# A Minibinder Against the Carrier Domain of Plipastatin Synthase Subunit C

A serine at the start of a helix, flanked by a histidine and a leucine, marked the binding site on the carrier domain of Bacillus subtilis plipastatin synthase subunit C. Substitutions were tried in a 75-residue minibinder against this site, each design being made from the running best and compared with it. Every structure and binding effect described here was computed, not measured.

Target sequence: APRNVTEMKLSQLWEDVLKNGPVGIHDNFFDRGGHSLKATALVSRIAKEFDVQVPLKDVFAHPTVEGLATVIREGT

Starting binder sequence: SDREALRVVQEALEEGTDEAYARVVRVVLRYKRAGRLPRARRVILEALGGDEEAADLNLMDQVGAAEREEARAAQ

Co-folded model of the target and the binder:
Amino acid sequence: APRNVTEMKLSQLWEDVLKNGPVGIHDNFFDRGGHSLKATALVSRIAKEFDVQVPLKDVFAHPTVEGLATVIREGT
Amino acid sequence: SDREALRVVQEALEEGTDEAYARVVRVVLRYKRAGRLPRARRVILEALGGDEEAADLNLMDQVGAAEREEARAAQ
């Protein structure tokens, strides 16, 4: 379950991008049907939602909601 | 042609579906088989608005998918 606002918002973005049901914070984006094009769309959505530019490489390096939310919080 | 490849990638970015991604993977496989991956990279780069890092990461993922498709077809 999401533990803070960043994780809640990010989980929603993942669900919107993946379109395959609820996302747990430890689920791996690429195991849930993610790929490079969806990851590109995700980064664009993150920029709009959090006003933070997350490099695409960080999605590949931190492929869970928990991990990526930490990156976002540290960049704000 | 590179123009058709560009349309396929651009449409996939807009659609975001697994079917659209599969079309991109097949395009990349054709470039790979022809020894023309640098041209595939340029097409992807253009579709991504010149973002070099995003182009490299997208190509890497798509080549990996193309290699898996190639391995499946060989069975």

In the starting model, binder helix 4 hydrogen-bonded to that serine, S36, and lay against target L56, K57 and F60. Helices 1 and 2 met target H35, L37 and K38.

## D18W

D18W, in binder helix 2, ranked lower than the starting design. The aspartate had formed a salt bridge with target K38, whereas the tryptophan variant could not be placed reliably. Trading a complementary charge for a bulky neutral ring was the likely cost.

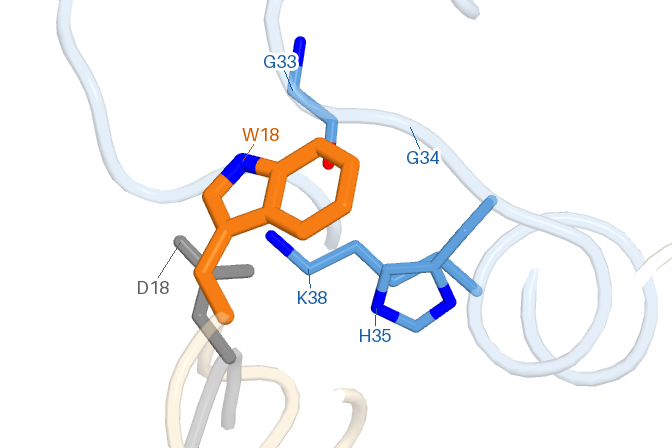
D18W near target G33, G34, H35 and K38, with the old side chain in gray, the new in orange and target residues in blue. In every panel, a dashed line is a polar contact in that particular model; a bond that most other predictions lack is treated as absent in the text.

## L13M

L13M, in helix 1, left the prediction about level and was not kept. Leucine had rested against target L37, while the more flexible methionine only grazed L37 and T40, a loosening that appeared tolerable.

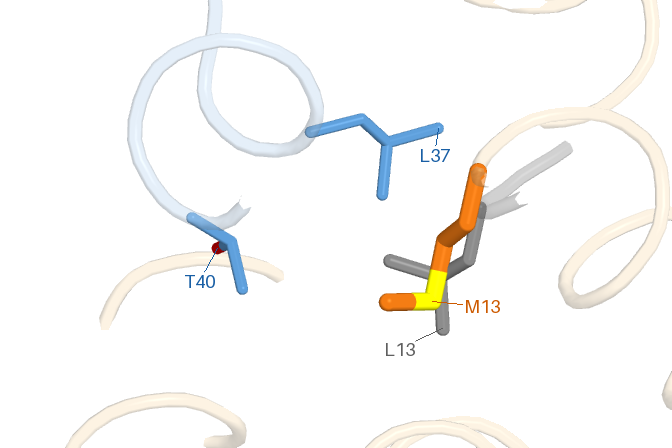
L13M beside target L37 and T40.

## N58D

A predicted loss followed N58D in helix 4. The asparagine had hydrogen-bonded to target S36 and T40; with aspartate, no dependable arrangement emerged. An amide can donate hydrogen bonds and a carboxylate cannot, so the site may have needed a donor or disfavored another negative charge near binder D61.

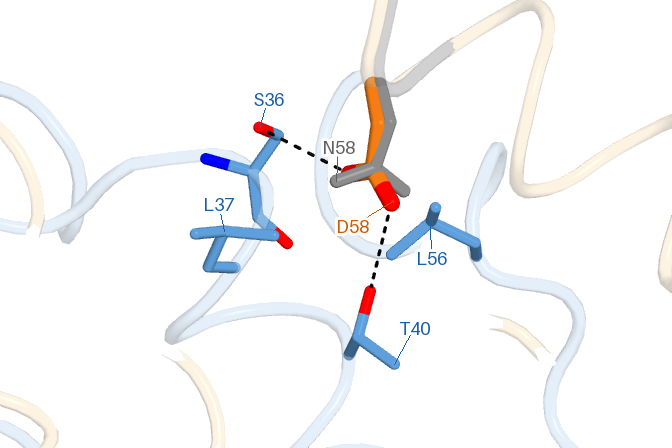
N58D among target S36, L37, T40 and L56.

## E53Q

E53Q, also in helix 4, ranked about the same as the start and was set aside. Glutamate and glutamine both lay against target K57, suggesting that this contact depended little on charge.

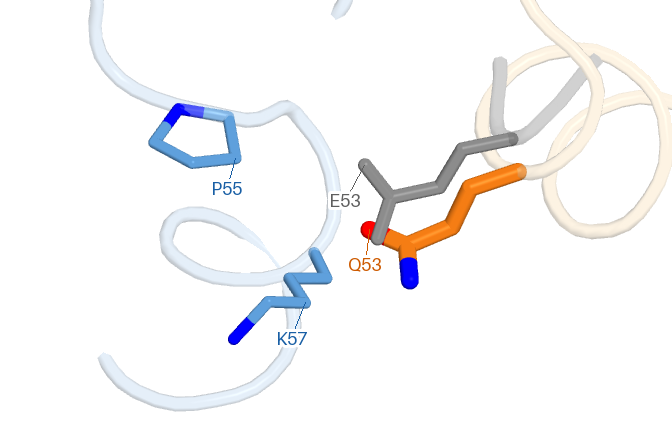
E53Q next to target P55 and K57.

## G16W

G16W, in the loop between helices 1 and 2, made no appreciable difference to the ranking, and glycine stayed. Glycine had scarcely reached target K38, whereas tryptophan spread over target V17, L37, K38 and A41. The contacts did not explain why this broader coverage earned nothing.

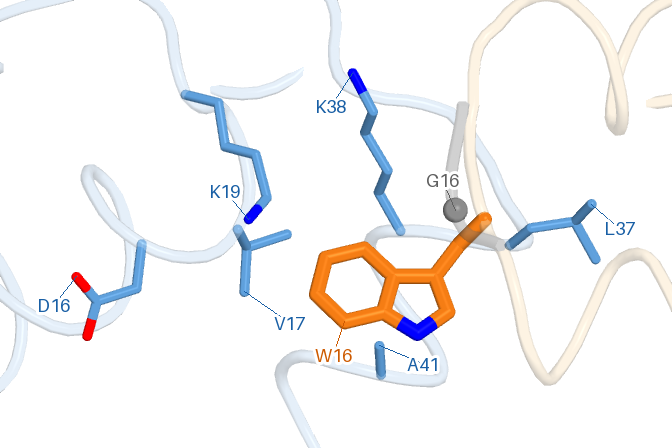
G16W with target D16, V17, K19, L37, K38 and A41.

## A54S

The ranking held roughly steady with A54S in helix 4, which was not adopted. Both side chains merely brushed target L56, and the added hydroxyl found no partner on the target.

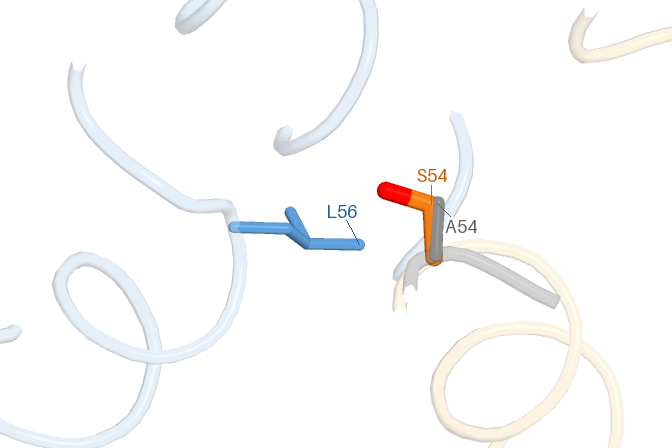
A54S near target L56.

## G16A

The loop substitution G16A came out ahead in the prediction and became the running best. Glycine's faint contact with target K38 widened to faint contacts with L37, K38 and A41. Since tryptophan had covered more without benefit, alanine may have helped by restricting the loop's flexibility while adding little bulk to accommodate.

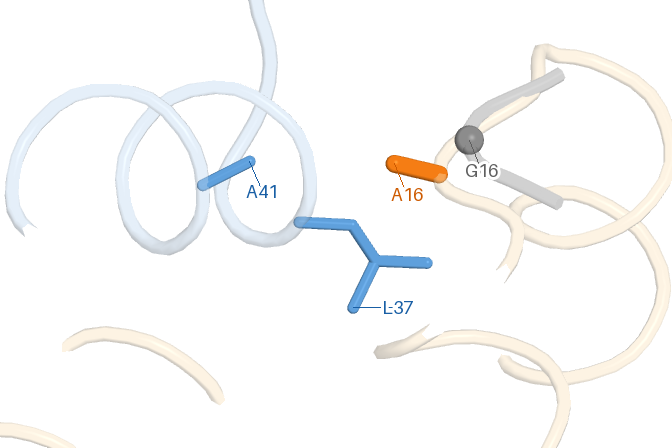
G16A facing target L37 and A41.

## Q62F

Q62F, in helix 4, was predicted to destabilize the complex relative to the G16A design. Glutamine's hydrogen bond to target S36 gave way to a glancing contact from the ring. Elsewhere, binder A12 gained contact with target L37, and binder M60 lost contact with target F60. The serine probably suited a polar partner better.

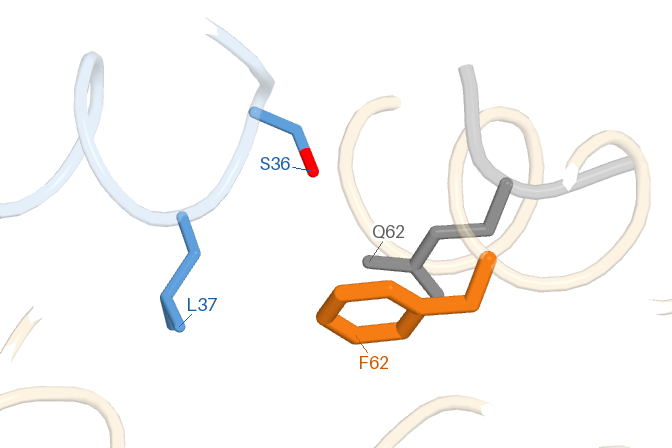
Q62F beside target S36 and L37.

## A16T+N58H

Together, A16T in the loop and N58H in helix 4 ranked higher, and both were carried forward. Threonine pressed more closely on target L37 and K38 than alanine had. Histidine preserved the hydrogen bonds to target S36 and T40 and added packing against L37, as suits a ring that can both donate and accept. Binder D61 also settled against target H35 and F60, while binder L13 drew away from target T40. This design alone could not apportion the credit.

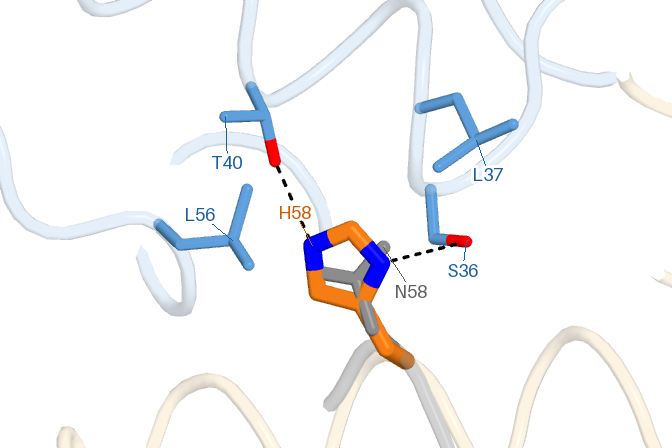
N58H among target S36, L37, T40 and L56.

## D18T+D61S

D18T+D61S, in helices 2 and 4, came out far behind the new running best, and its modelled placement was uncertain. D18 had paired with target K38, and D61 had hydrogen-bonded to both the side chain and backbone of target S36. Short neutral hydroxyls were probably poor replacements for carboxylates, though either substitution could have dominated.

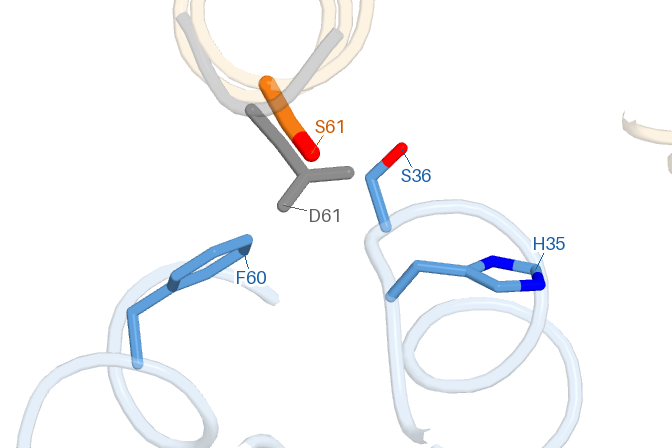
D61S with target H35, S36 and F60.

## L57P

L57P brought a large predicted loss. From helix 4, leucine had nestled against target L56, K57 and F60; the proline variant yielded no trustworthy complex. Proline offers less hydrophobic surface and lacks the backbone NH that a helix uses, so both packing and helix may have suffered.

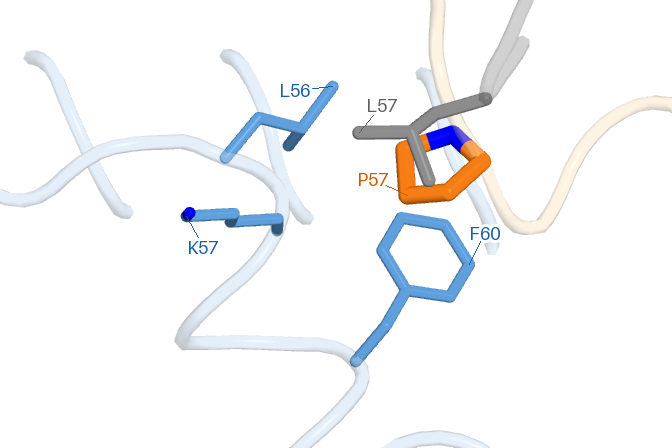
L57P laid onto the earlier design's pose, with target L56, K57 and F60.

## L13D+D61P

L13D+D61P also ranked far lower, leaving the binder's position unresolved. The first substitution put a charge where leucine had met hydrophobic target L37. The second removed a hydrogen-bonding partner of target S36 and put proline into helix 4. Either could plausibly account for the result.

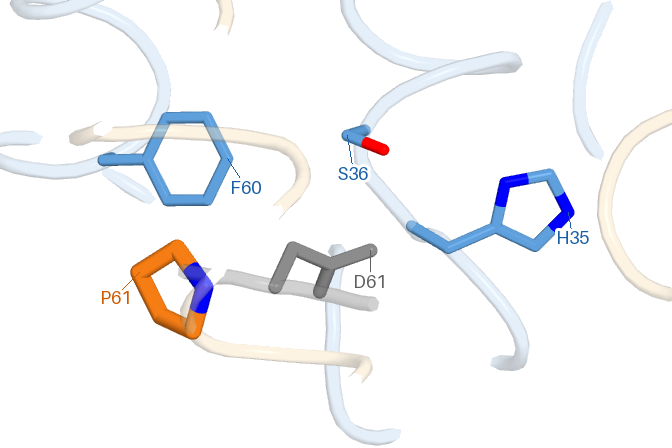
D61P overlaid on the earlier design's pose, near target H35, S36 and F60.

## D18A+H58N

The pair D18A+H58N was predicted to destabilize the complex greatly, and no convincing geometry was found. Alanine could not keep the salt bridge to target K38, and asparagine lacked the ring that had reached target L37. Asparagine had been tolerated in earlier designs, which cast suspicion on D18A without isolating it.

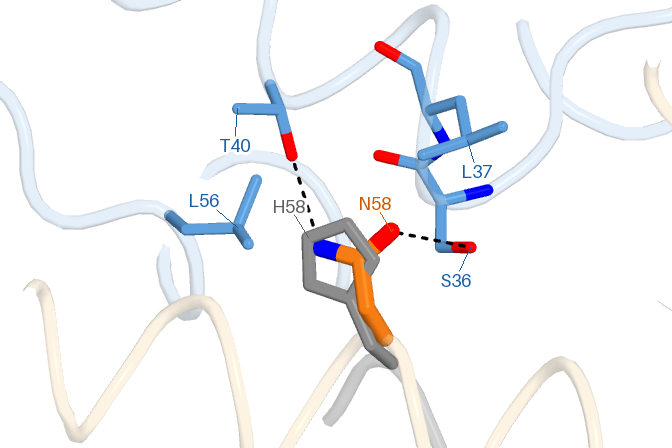
H58N near target S36, L37, T40 and L56.

## T16K+D61F

T16K+D61F fell far behind in the prediction. The loop lysine lay against target L37 and A41, where threonine had met L37 and K38. Phenylalanine kept D61's neighbors and reached target F30, but gave up the hydrogen bonds to S36. Binder D18 gained a hydrogen bond to target H35, and binder M60 parted from target F60. The lost bonds to S36, a positive charge near target K38, or both may have been responsible.

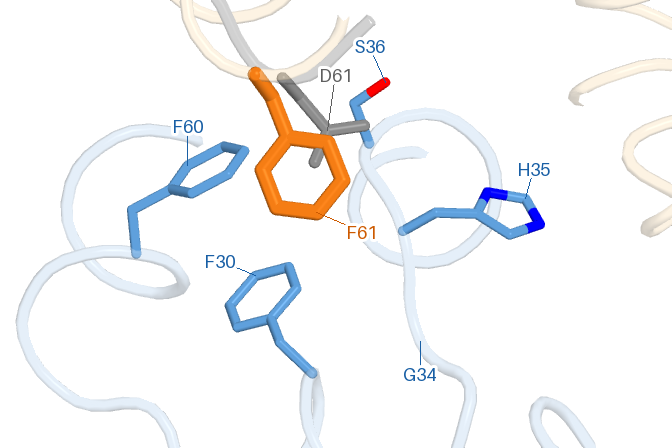
D61F among target F30, G34, H35, S36 and F60.

## Y21L

Y21L, in helix 2, ranked far below the running best. Leucine met target H35 and L37 just as tyrosine had, so the contact partners did not explain the drop. A broad, flat ring may have fitted them better.

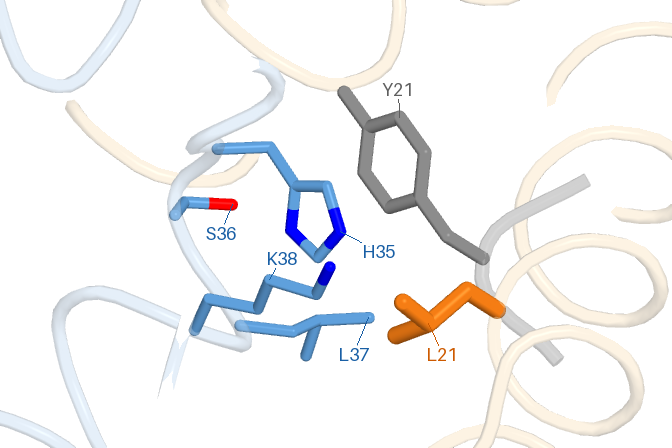
Y21L facing target H35, S36, L37 and K38.

## T16A

T16A produced a large predicted gain and became the running best. The loop residue stayed against target L37 but no longer packed against K38, while binder D18 gained a hydrogen bond to target H35. Threonine's branching close to the backbone may have hindered the loop and nearby D18 from settling.

This design differed from the earlier G16A design only by N58H. The predicted gain from A16T+N58H could therefore be traced to histidine, with threonine a handicap alongside it.

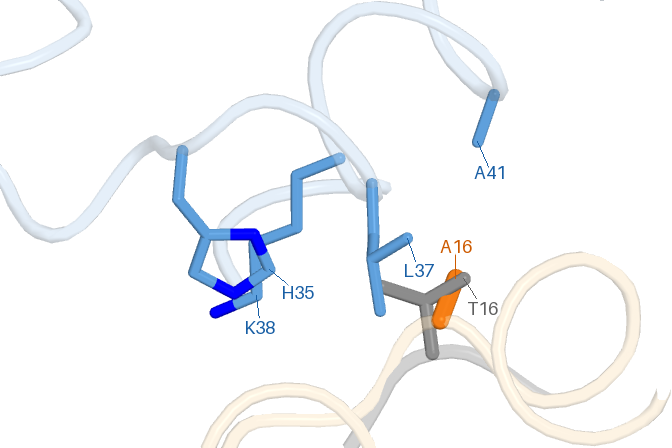
T16A with target H35, L37, K38 and A41.

## L13F

With L13F in helix 1, the design ranked far lower. Both residues lay against target L37, leaving the cause unclear from contacts alone. Given that flexible methionine had been tolerated, the rigid ring was perhaps too bulky.

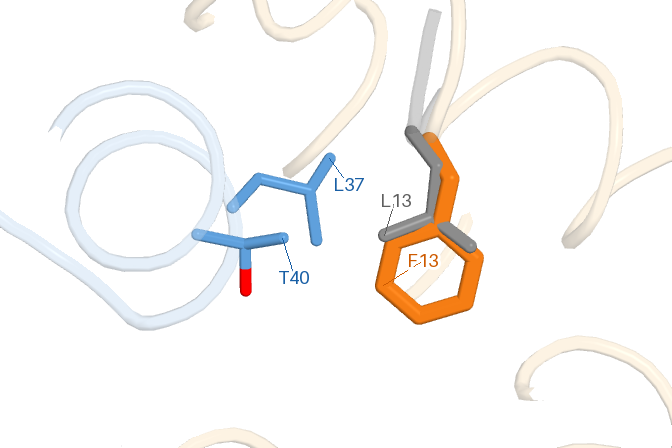
L13F beside target L37 and T40.

## Y21L with alanine at position 16

Y21L, now made alongside A16 and H58, came out behind in the prediction. Contacts with target H35 and L37 again persisted. The penalty was smaller than before, but its recurrence suggested a preference for tyrosine whichever of the two residues occupied the loop.

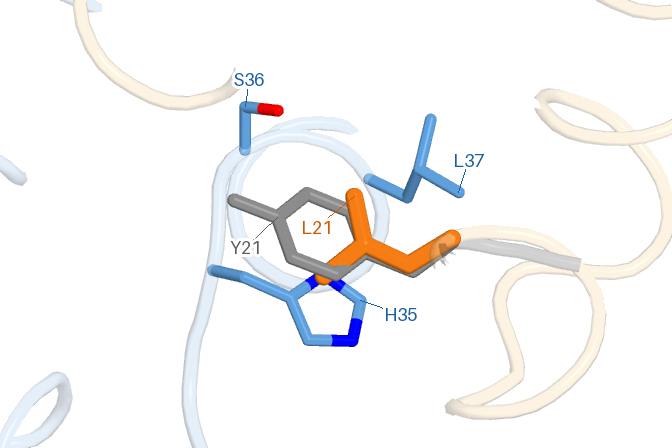
Y21L near target H35, S36 and L37.

## G16A+N58H

The best design overall carried G16A+N58H. It ranked far higher than the start, and its interface was predicted with confidence.

Final binder sequence: SDREALRVVQEALEEATDEAYARVVRVVLRYKRAGRLPRARRVILEALGGDEEAADLHLMDQVGAAEREEARAAQ

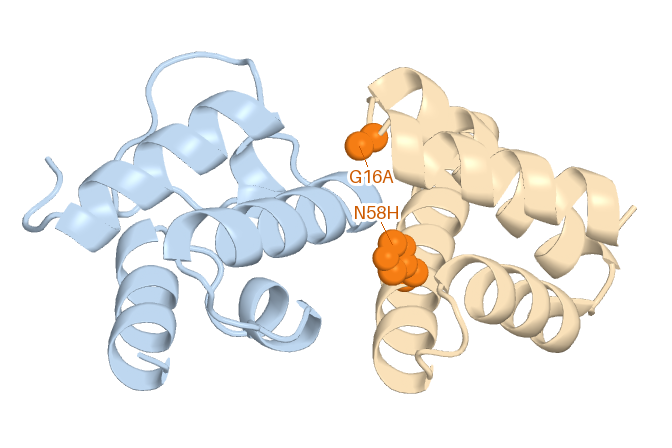
The whole final complex, with the target in pale blue, the binder in pale orange and the side chains changed by G16A+N58H as orange spheres.

## What the predictions favored

Around target S36, the predictions favored polar partners on binder helix 4: histidine at 58, which also reached target T40 and L37, aspartate at 61 and glutamine at 62. They also favored aspartate at binder position 18, facing target K38 and H35. The case for D61 was less direct, since it was only replaced in paired substitutions.

Packing flanked this polar center. Target L37 was best served by leucine or methionine at binder position 13, a small alanine at 16 and tyrosine at 21. Binder L57 covered target L56, K57 and F60, with binder M60 also against F60. Binder positions 53 and 54 tolerated conservative substitutions.

The substitutions to avoid, on these predictions, were those that removed the binder's acids at 18 or 61, introduced an acid at 58, or put threonine at 16, leucine at 21, phenylalanine at 13 or 62, or proline in helix 4. Extra bulk alone brought no predicted gain; the favored larger residue, H58, added packing while keeping its hydrogen bonds.